User: The target is a cytochrome b5 heme-binding domain-containing protein from Bacillota, possibly just one domain of it. The binder is an antibody Fv.

Target: MEEITVEKTFTLKELAHYNGQDGAPAYIAVDGVVYDVSQRSAWKNGQHHGYKAGNDFSEQIKRAPHEKSVLPRLPKVGKLIN

Starting Fv: VH: QVQLQESGPGLVKPSETLSLTCTVSGFSISDYDWHWVRQAPGKGLEWLGVIYSSGKTKYNTPFTSRLTISVDTSKNQFSLKLSSVTAADTAVYYCARSYRGAFDHWGQGTLVTVSS VL: EIVLTQSPDFQSVTPKEKVTITCRASQSALLLLHWYQQKPDQSPKLLIKHINELASGIPSRFSGSGSGTDFTLTINSLEAEDAATYYCQQSHKGIYTFGQGTKLEIK

This is the structural model for those sequences.
Amino acid sequence: MEEITVEKTFTLKELAHYNGQDGAPAYIAVDGVVYDVSQRSAWKNGQHHGYKAGNDFSEQIKRAPHEKSVLPRLPKVGKLIN
Amino acid sequence: QVQLQESGPGLVKPSETLSLTCTVSGFSISDYDWHWVRQAPGKGLEWLGVIYSSGKTKYNTPFTSRLTISVDTSKNQFSLKLSSVTAADTAVYYCARSYRGAFDHWGQGTLVTVSS
Amino acid sequence: EIVLTQSPDFQSVTPKEKVTITCRASQSALLLLHWYQQKPDQSPKLLIKHINELASGIPSRFSGSGSGTDFTLTINSLEAEDAATYYCQQSHKGIYTFGQGTKLEIK
Repeated sequence: MEEITVEKTFTLKELAHYNGQDGAPAYIAVDGVVYDVSQRSAWKNGQHHGYKAGNDFSEQIKRAPHEKSVLPRLPKVGKLIN
Repeated sequence: QVQLQESGPGLVKPSETLSLTCTVSGFSISDYDWHWVRQAPGKGLEWLGVIYSSGKTKYNTPFTSRLTISVDTSKNQFSLKLSSVTAADTAVYYCARSYRGAFDHWGQGTLVTVSS
Repeated sequence: EIVLTQSPDFQSVTPKEKVTITCRASQSALLLLHWYQQKPDQSPKLLIKHINELASGIPSRFSGSGSGTDFTLTINSLEAEDAATYYCQQSHKGIYTFGQGTKLEIK
């Protein structure tokens, strides 16, 4: 028997809690998809080149094509909603 | 293989300070968050406090005036001091590691009895 | 502070049956809800993290579900070795609290 997993959803306010600080997981949102960056050394302490986890980086990532190319390999946690 | 081992006196007199040390092997203490959790005989688990990898501490509200958690990175150890103990502080004390909020490694626990 | 209330406090169960334990949070714990098993005279053991992620080495008969304030641990086809006390725990805002525990015994 195969279990159906309900997709996790986040508002921006909820997402902000996943900032890699005080033991929190580090998540980012890009184009409506939320990714877990906690295990990435480049995101140590929830920060990467001035970017802070817990935010929607859809616009900022357009100027970082190397970072955009990594997204398919990151764990997907869920989707960003209003 | 990560191992956590509590050490310290098993008997503490009322009004004195309970002092425990957790020795960590297998990982650098600087890379994770470290906690003390206790369990009174026959009771549930009670979180006492944390020292984050950043060095910041947070304590459970009833313990904020009595609890100190500190780290010694050169010995790969962290410690607990709980002042002004009473019989209500009698419990098994666990040290634990957390990652992304979950306690994924625990020490074996050490019983501390507060008695005259 | 987020208070976690488990139900039931105690359950006597038959092997191979399905067991459900609930955990209710006084306010949202987001995804930061975890489950532990503790056998007599042993340290707790992580079963499930972030609602539904099985910890390493945990049998697939254990599963977790829920969201926000209502969470469930399920043991599908109970084994005798699953007799233990189970705790939920939340970690929202870097503050950690445990439920009161649910003791499972084998009939």

Where is the site?

Expert: It lies mostly on target loops, around Lys8 to Phe10, Tyr18, Asp22 to Pro25, Ser38 and Gln39, plus helical Glu14 and His17. Numbering is sequential along each chain. All structures and effects here come from computational prediction, and real binding may differ.

User: What does VL leucine 30 to isoleucine do?

Expert: This CDR-L1 leucine rests against target Glu14, His17 and Tyr18. Computed binding goes down sharply. The mutant has no reliable placement, so one can only infer that branching next to the backbone fits poorly.

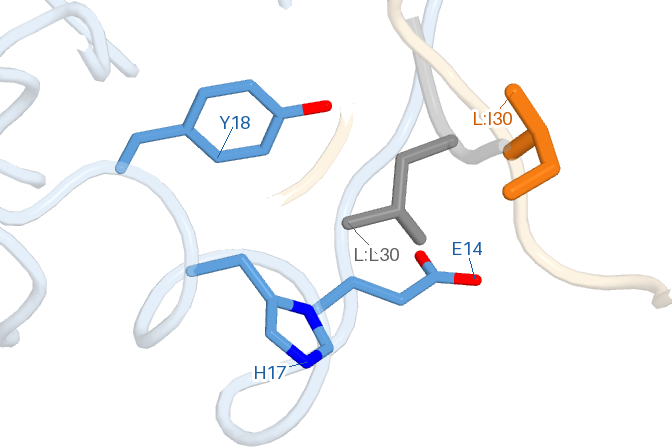
VL leucine 30 to isoleucine, with the old side chain gray, the new one orange, and target Glu14, His17 and Tyr18 blue. Throughout, dashed lines are the polar contacts of just the one model drawn; the text follows the consensus of the predictions, so the two can differ.

User: And VL glycine 94 to leucine?

Expert: The glycine, in CDR-L3, only grazes target Asp22. The substitution is disfavored by the calculation. Leucine presses against Asp22, but VH Lys58 loses its salt bridge there, and VL Asn52 its hydrogen bond to target Lys8. Nonpolar contact probably cannot repay those losses.

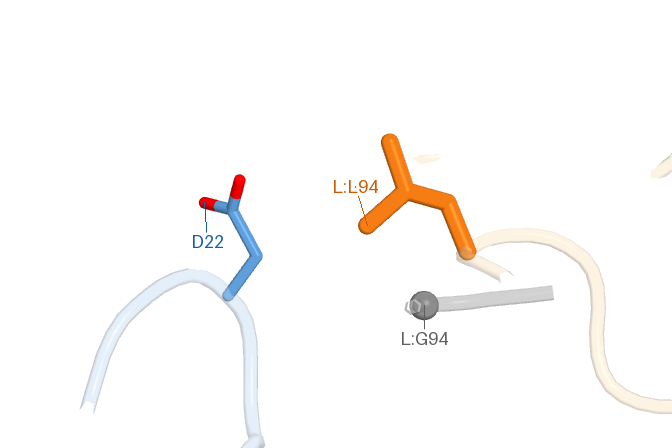
VL glycine 94 to leucine, beside target Asp22.

User: What about VH tyrosine 99 to leucine?

Expert: This CDR-H3 tyrosine lies against target Gln39. Leucine is predicted to be very harmful, leaving the complex uncertain. The aromatic ring may help shape the loop.

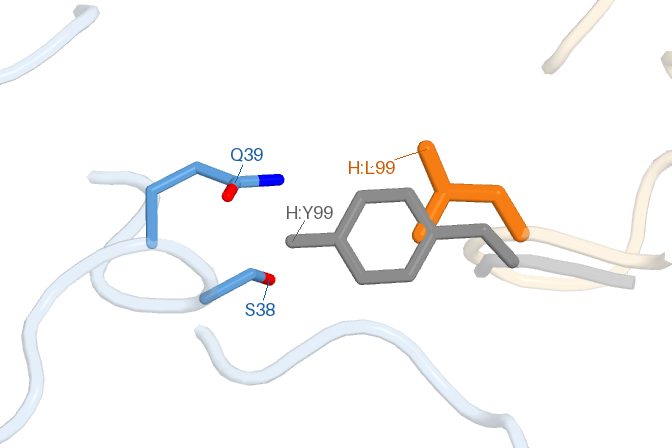
VH tyrosine 99 to leucine, near target Ser38 and Gln39.

User: How does VH arginine 100 to leucine fare?

Expert: The CDR-H3 arginine contacts target Pro25 and Ser38 and forms a salt bridge with Asp36. Computed binding goes up, and this mutant becomes the parent sequence. Leucine keeps the Pro25 and Ser38 contacts without the bridge. VH Tyr99 eases off target Gln39, and backbone hydrogen bonds disappear between VH Gly101 and target Gly23 and between VL His50 and target Lys8. A compact nonpolar side chain may suit the proline enough to outweigh all this.

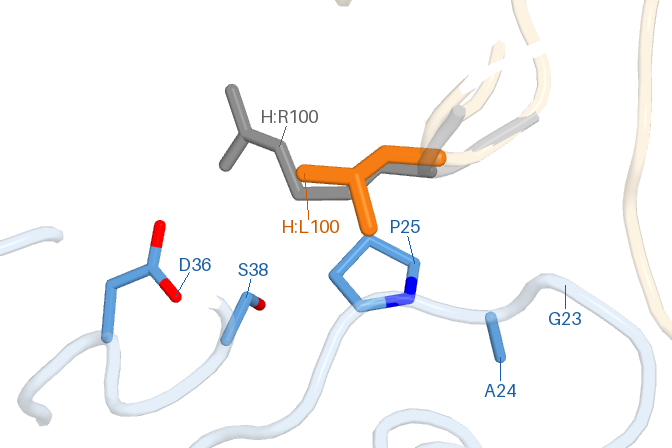
VH arginine 100 to leucine, with target Pro25, Asp36 and Ser38.

User: On this parent, what does VL leucine 30 to isoleucine do?

Expert: The leucine still touches target Glu14, His17 and Tyr18. The calculation again strongly disfavors isoleucine and gives no dependable arrangement. As the two residues are isomers, shape is the likely cause.

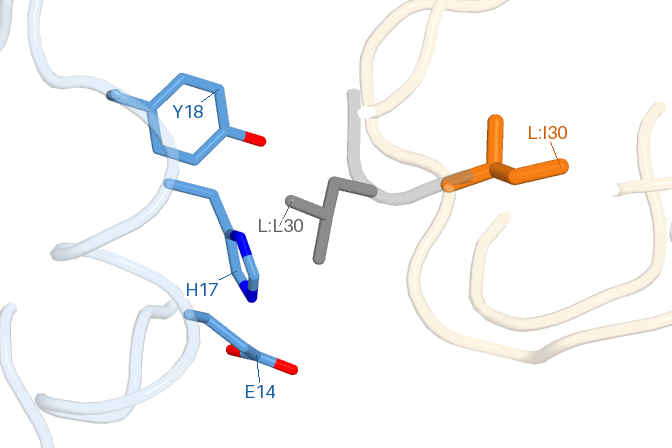
VL leucine 30 to isoleucine, overlaid on the earlier design's pose, with target Glu14, His17 and Tyr18.

User: And VH aspartate 33 to asparagine?

Expert: This CDR-H1 aspartate has only faint contact with target Gly23. The substitution is predicted to be deleterious. Asparagine touches Gly23 just as faintly, so the contacts offer no explanation.

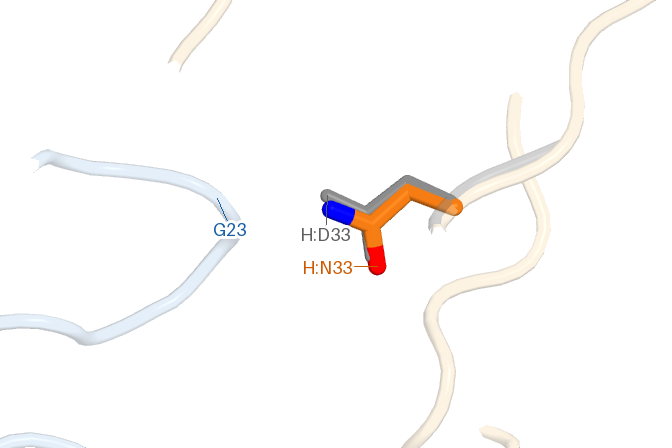
VH aspartate 33 to asparagine, near target Gly23.

User: What happens with VH tyrosine 99 to arginine?

Expert: The tyrosine now just brushes target Ser38 and Gln39. Computed binding drops steeply, and the Fv cannot be placed with confidence. With leucine also disfavored here, a structural role for the ring seems plausible.

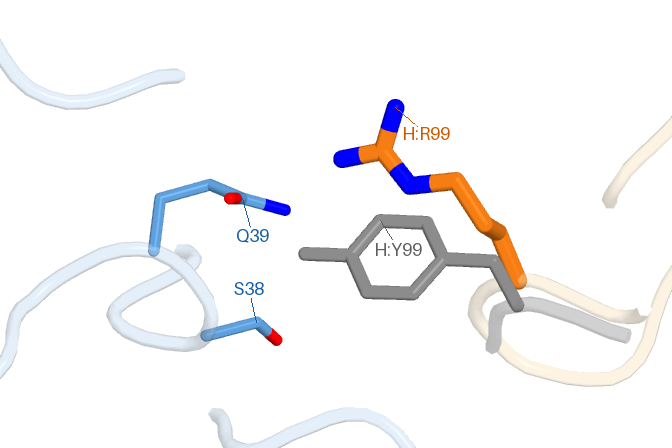
VH tyrosine 99 to arginine, with target Ser38 and Gln39.

User: What about VL histidine 92 to glutamine?

Expert: This CDR-L3 histidine sits against target His17. Glutamine is predicted to be highly deleterious. It still reaches His17, so lost contact is not the explanation; perhaps a flexible polar amide makes a poorer partner for that ring.

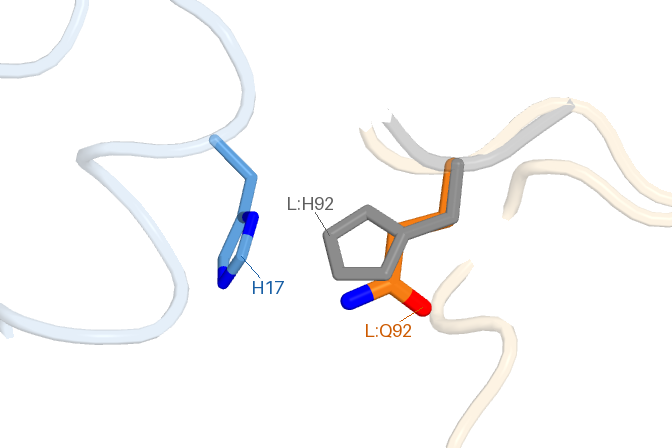
VL histidine 92 to glutamine, beside target His17.

User: And VL tyrosine 96 to tryptophan?

Expert: The CDR-L3 tyrosine lightly touches target Asp22 and Gly23. This mutant is heavily disfavored by the calculation, with no trustworthy complex. The larger ring may crowd neighboring loops.

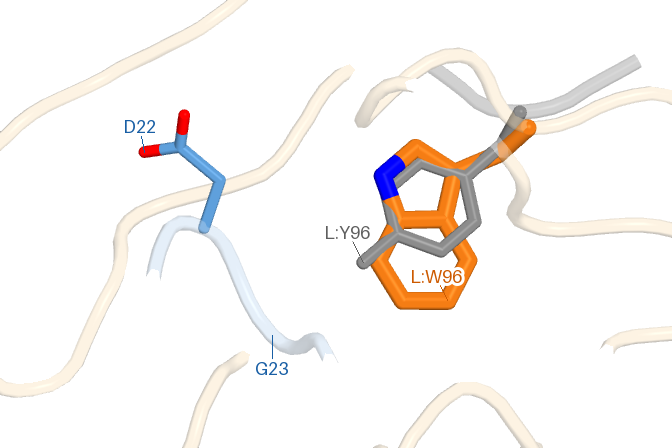
VL tyrosine 96 to tryptophan, near target Asp22 and Gly23.

User: What does VH glycine 101 to aspartate do?

Expert: This CDR-H3 glycine skims target Gly23. Computed binding falls a long way, and the docking becomes uncertain. Space may be tight, and a negative charge near target Asp22 could add repulsion.

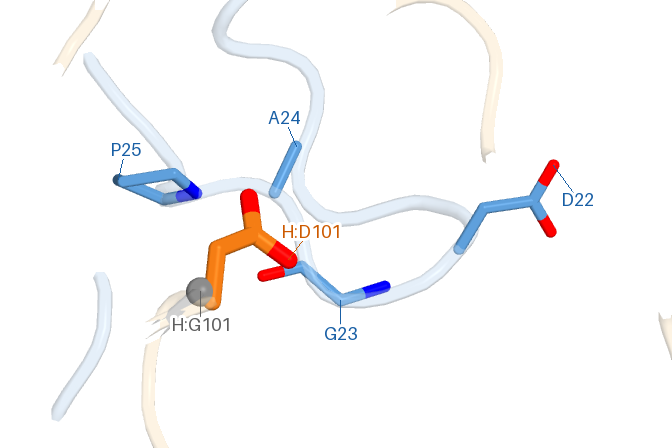
VH glycine 101 to aspartate, overlaid on the earlier design's pose, with target Asp22 to Pro25.

User: How about VL histidine 92 to leucine?

Expert: The histidine's partner is target His17. Leucine is predicted to be beneficial and joins VH Leu100 in the parent sequence. It keeps that contact, and VL Lys93 now also settles against His17. Given the glutamine result, this ring seems to prefer a nonpolar surface to an amide.

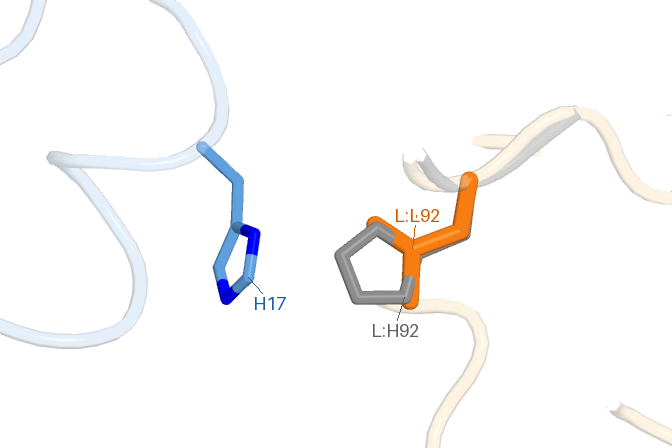
VL histidine 92 to leucine, beside target His17.

User: And VL glutamate 53 to aspartate?

Expert: This CDR-L2 glutamate has no consistent target contact. The substitution is predicted to be neutral, and the parent sequence keeps glutamate. Aspartate finds no steady partner either, which probably explains the indifference.

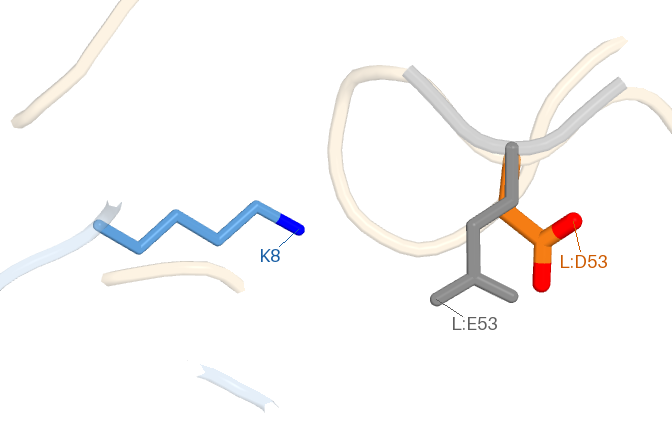
VL glutamate 53 to aspartate, with target Lys8.

User: What about VH lysine 56 to histidine?

Expert: This CDR-H2 lysine lies along target Asp22 and forms a salt bridge with it. Histidine is predicted to be severely harmful, and no clear binding geometry emerges. Shorter and mostly uncharged, it presumably cannot replace the bridge.

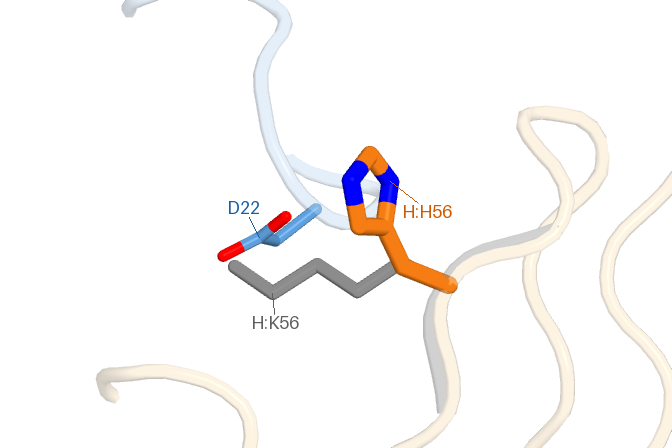
VH lysine 56 to histidine, overlaid on the earlier design's pose, with target Asp22.

User: How does VL lysine 93 to isoleucine fare?

Expert: The CDR-L3 lysine leans on target His17. Computed binding goes far down, with no reliable structure to inspect. A branched, uncharged residue may lack the reach needed here or disturb the loop.

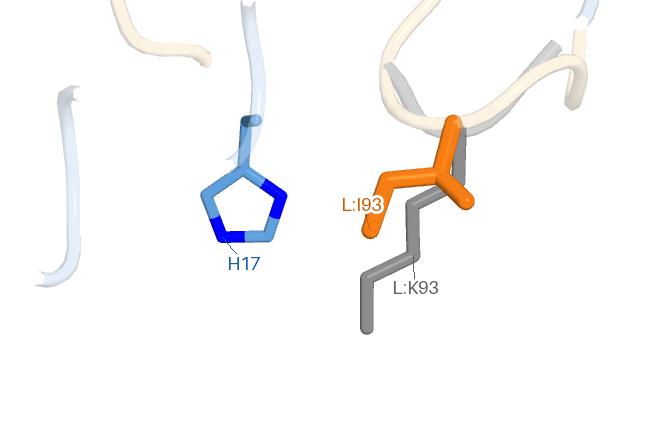
VL lysine 93 to isoleucine, overlaid on the earlier design's pose, with target His17.

User: And VL leucine 31 to tyrosine?

Expert: This CDR-L1 leucine contacts target Lys8, Phe10 and Tyr18, with a backbone hydrogen bond to Tyr18. The calculation favors tyrosine, which enters the parent sequence. It gives up packing against Tyr18, keeps the other interactions and adds a hydrogen bond to the backbone of target Thr9. Target Lys8 also regains its hydrogen bond with VL His50 and forms a salt bridge with VL Glu53. A ring tipped with a hydroxyl likely suits this mix of nonpolar surface and exposed backbone.

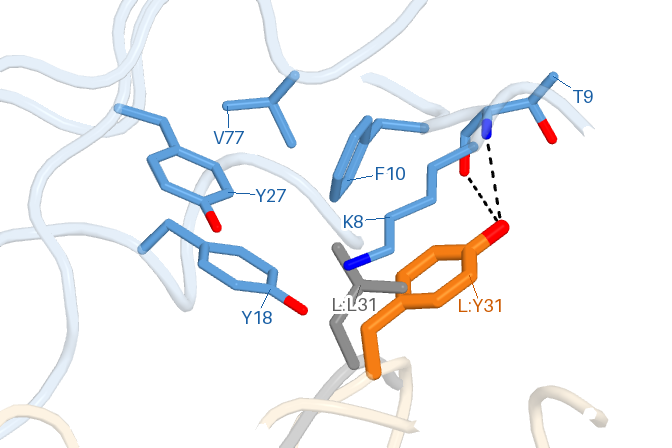
VL leucine 31 to tyrosine, with target Lys8, Thr9, Phe10 and Tyr18.

User: What does VL histidine 50 to tryptophan do?

Expert: This CDR-L2 histidine makes a backbone hydrogen bond to target Lys8. Computed binding goes down. That bond survives, but the salt bridge from VL Glu53 to Lys8 is lost, possibly displaced by the bulkier ring.

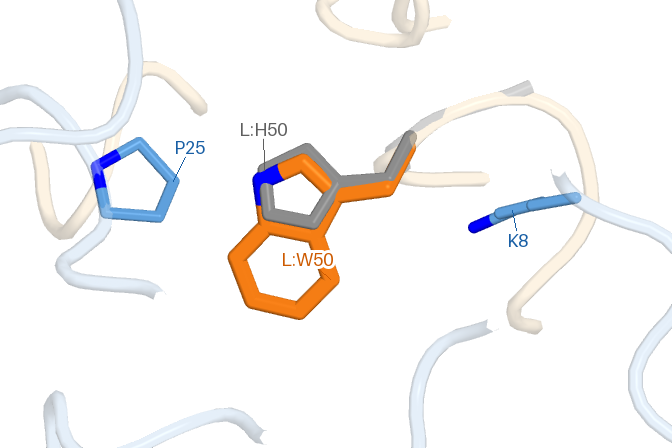
VL histidine 50 to tryptophan, near target Lys8 and Pro25.

User: And VH glycine 101 to threonine?

Expert: The glycine makes marginal contact with target Gly23. Threonine is predicted to be harmful. It brushes target Gly23, Ala24 and Pro25, while the salt bridges from VH Lys58 to target Asp22 and VL Glu53 to target Lys8 vanish. Together with the aspartate result, this suggests little room for a side chain.

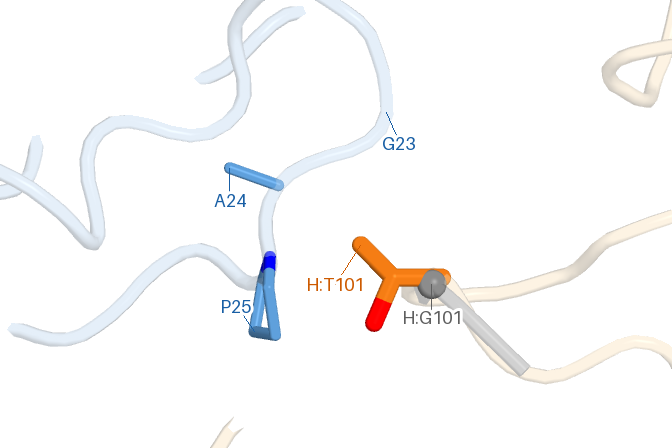
VH glycine 101 to threonine, with target Gly23, Ala24 and Pro25.

User: Which design comes out best?

Expert: The one combining VH arginine 100 to leucine, VL histidine 92 to leucine and VL leucine 31 to tyrosine. Its computed binding is far better than the starting design's, and its interface is confidently predicted.

Final Fv: VH: QVQLQESGPGLVKPSETLSLTCTVSGFSISDYDWHWVRQAPGKGLEWLGVIYSSGKTKYNTPFTSRLTISVDTSKNQFSLKLSSVTAADTAVYYCARSYLGAFDHWGQGTLVTVSS VL: EIVLTQSPDFQSVTPKEKVTITCRASQSALYLLHWYQQKPDQSPKLLIKHINELASGIPSRFSGSGSGTDFTLTINSLEAEDAATYYCQQSLKGIYTFGQGTKLEIK

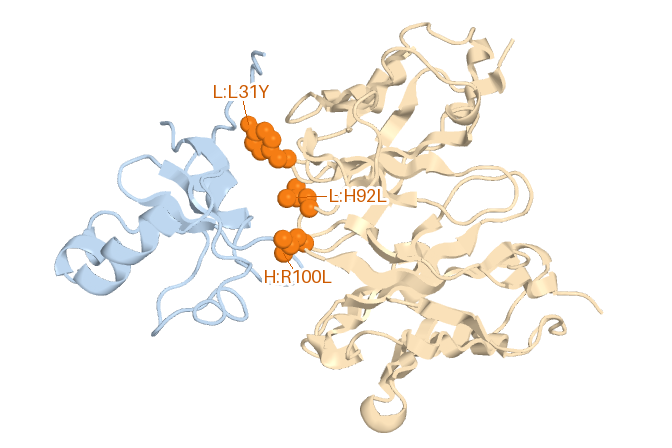
The final complex, with the target pale blue, the binder pale orange and the side chains that differ from the start as orange spheres.

User: What does this target want from a binder?

Expert: The predictions favor nonpolar packing across the target's His17, Tyr18 and Pro25, supplied by leucines at VL 30, 32 and 92 and VH 100, with VL Lys93 alongside His17. At target Asp22 they favor long, positive side chains, VH Lys56 and Lys58, beside the ring of VH Tyr52. Along target Lys8 to Phe10 they favor a hydrogen-bonding aromatic, VL Tyr31, supported by VL His50 and the negative charge of VL Glu53.

They disfavor isoleucine at VL 30 or 93, glutamine at VL 92, histidine at VH 56, tryptophan at VL 50 or 96, and added bulk at VH Gly101 or VL Gly94. They also favor keeping VH Tyr99 and Asp33: a residue that hardly meets the target is not necessarily free to change.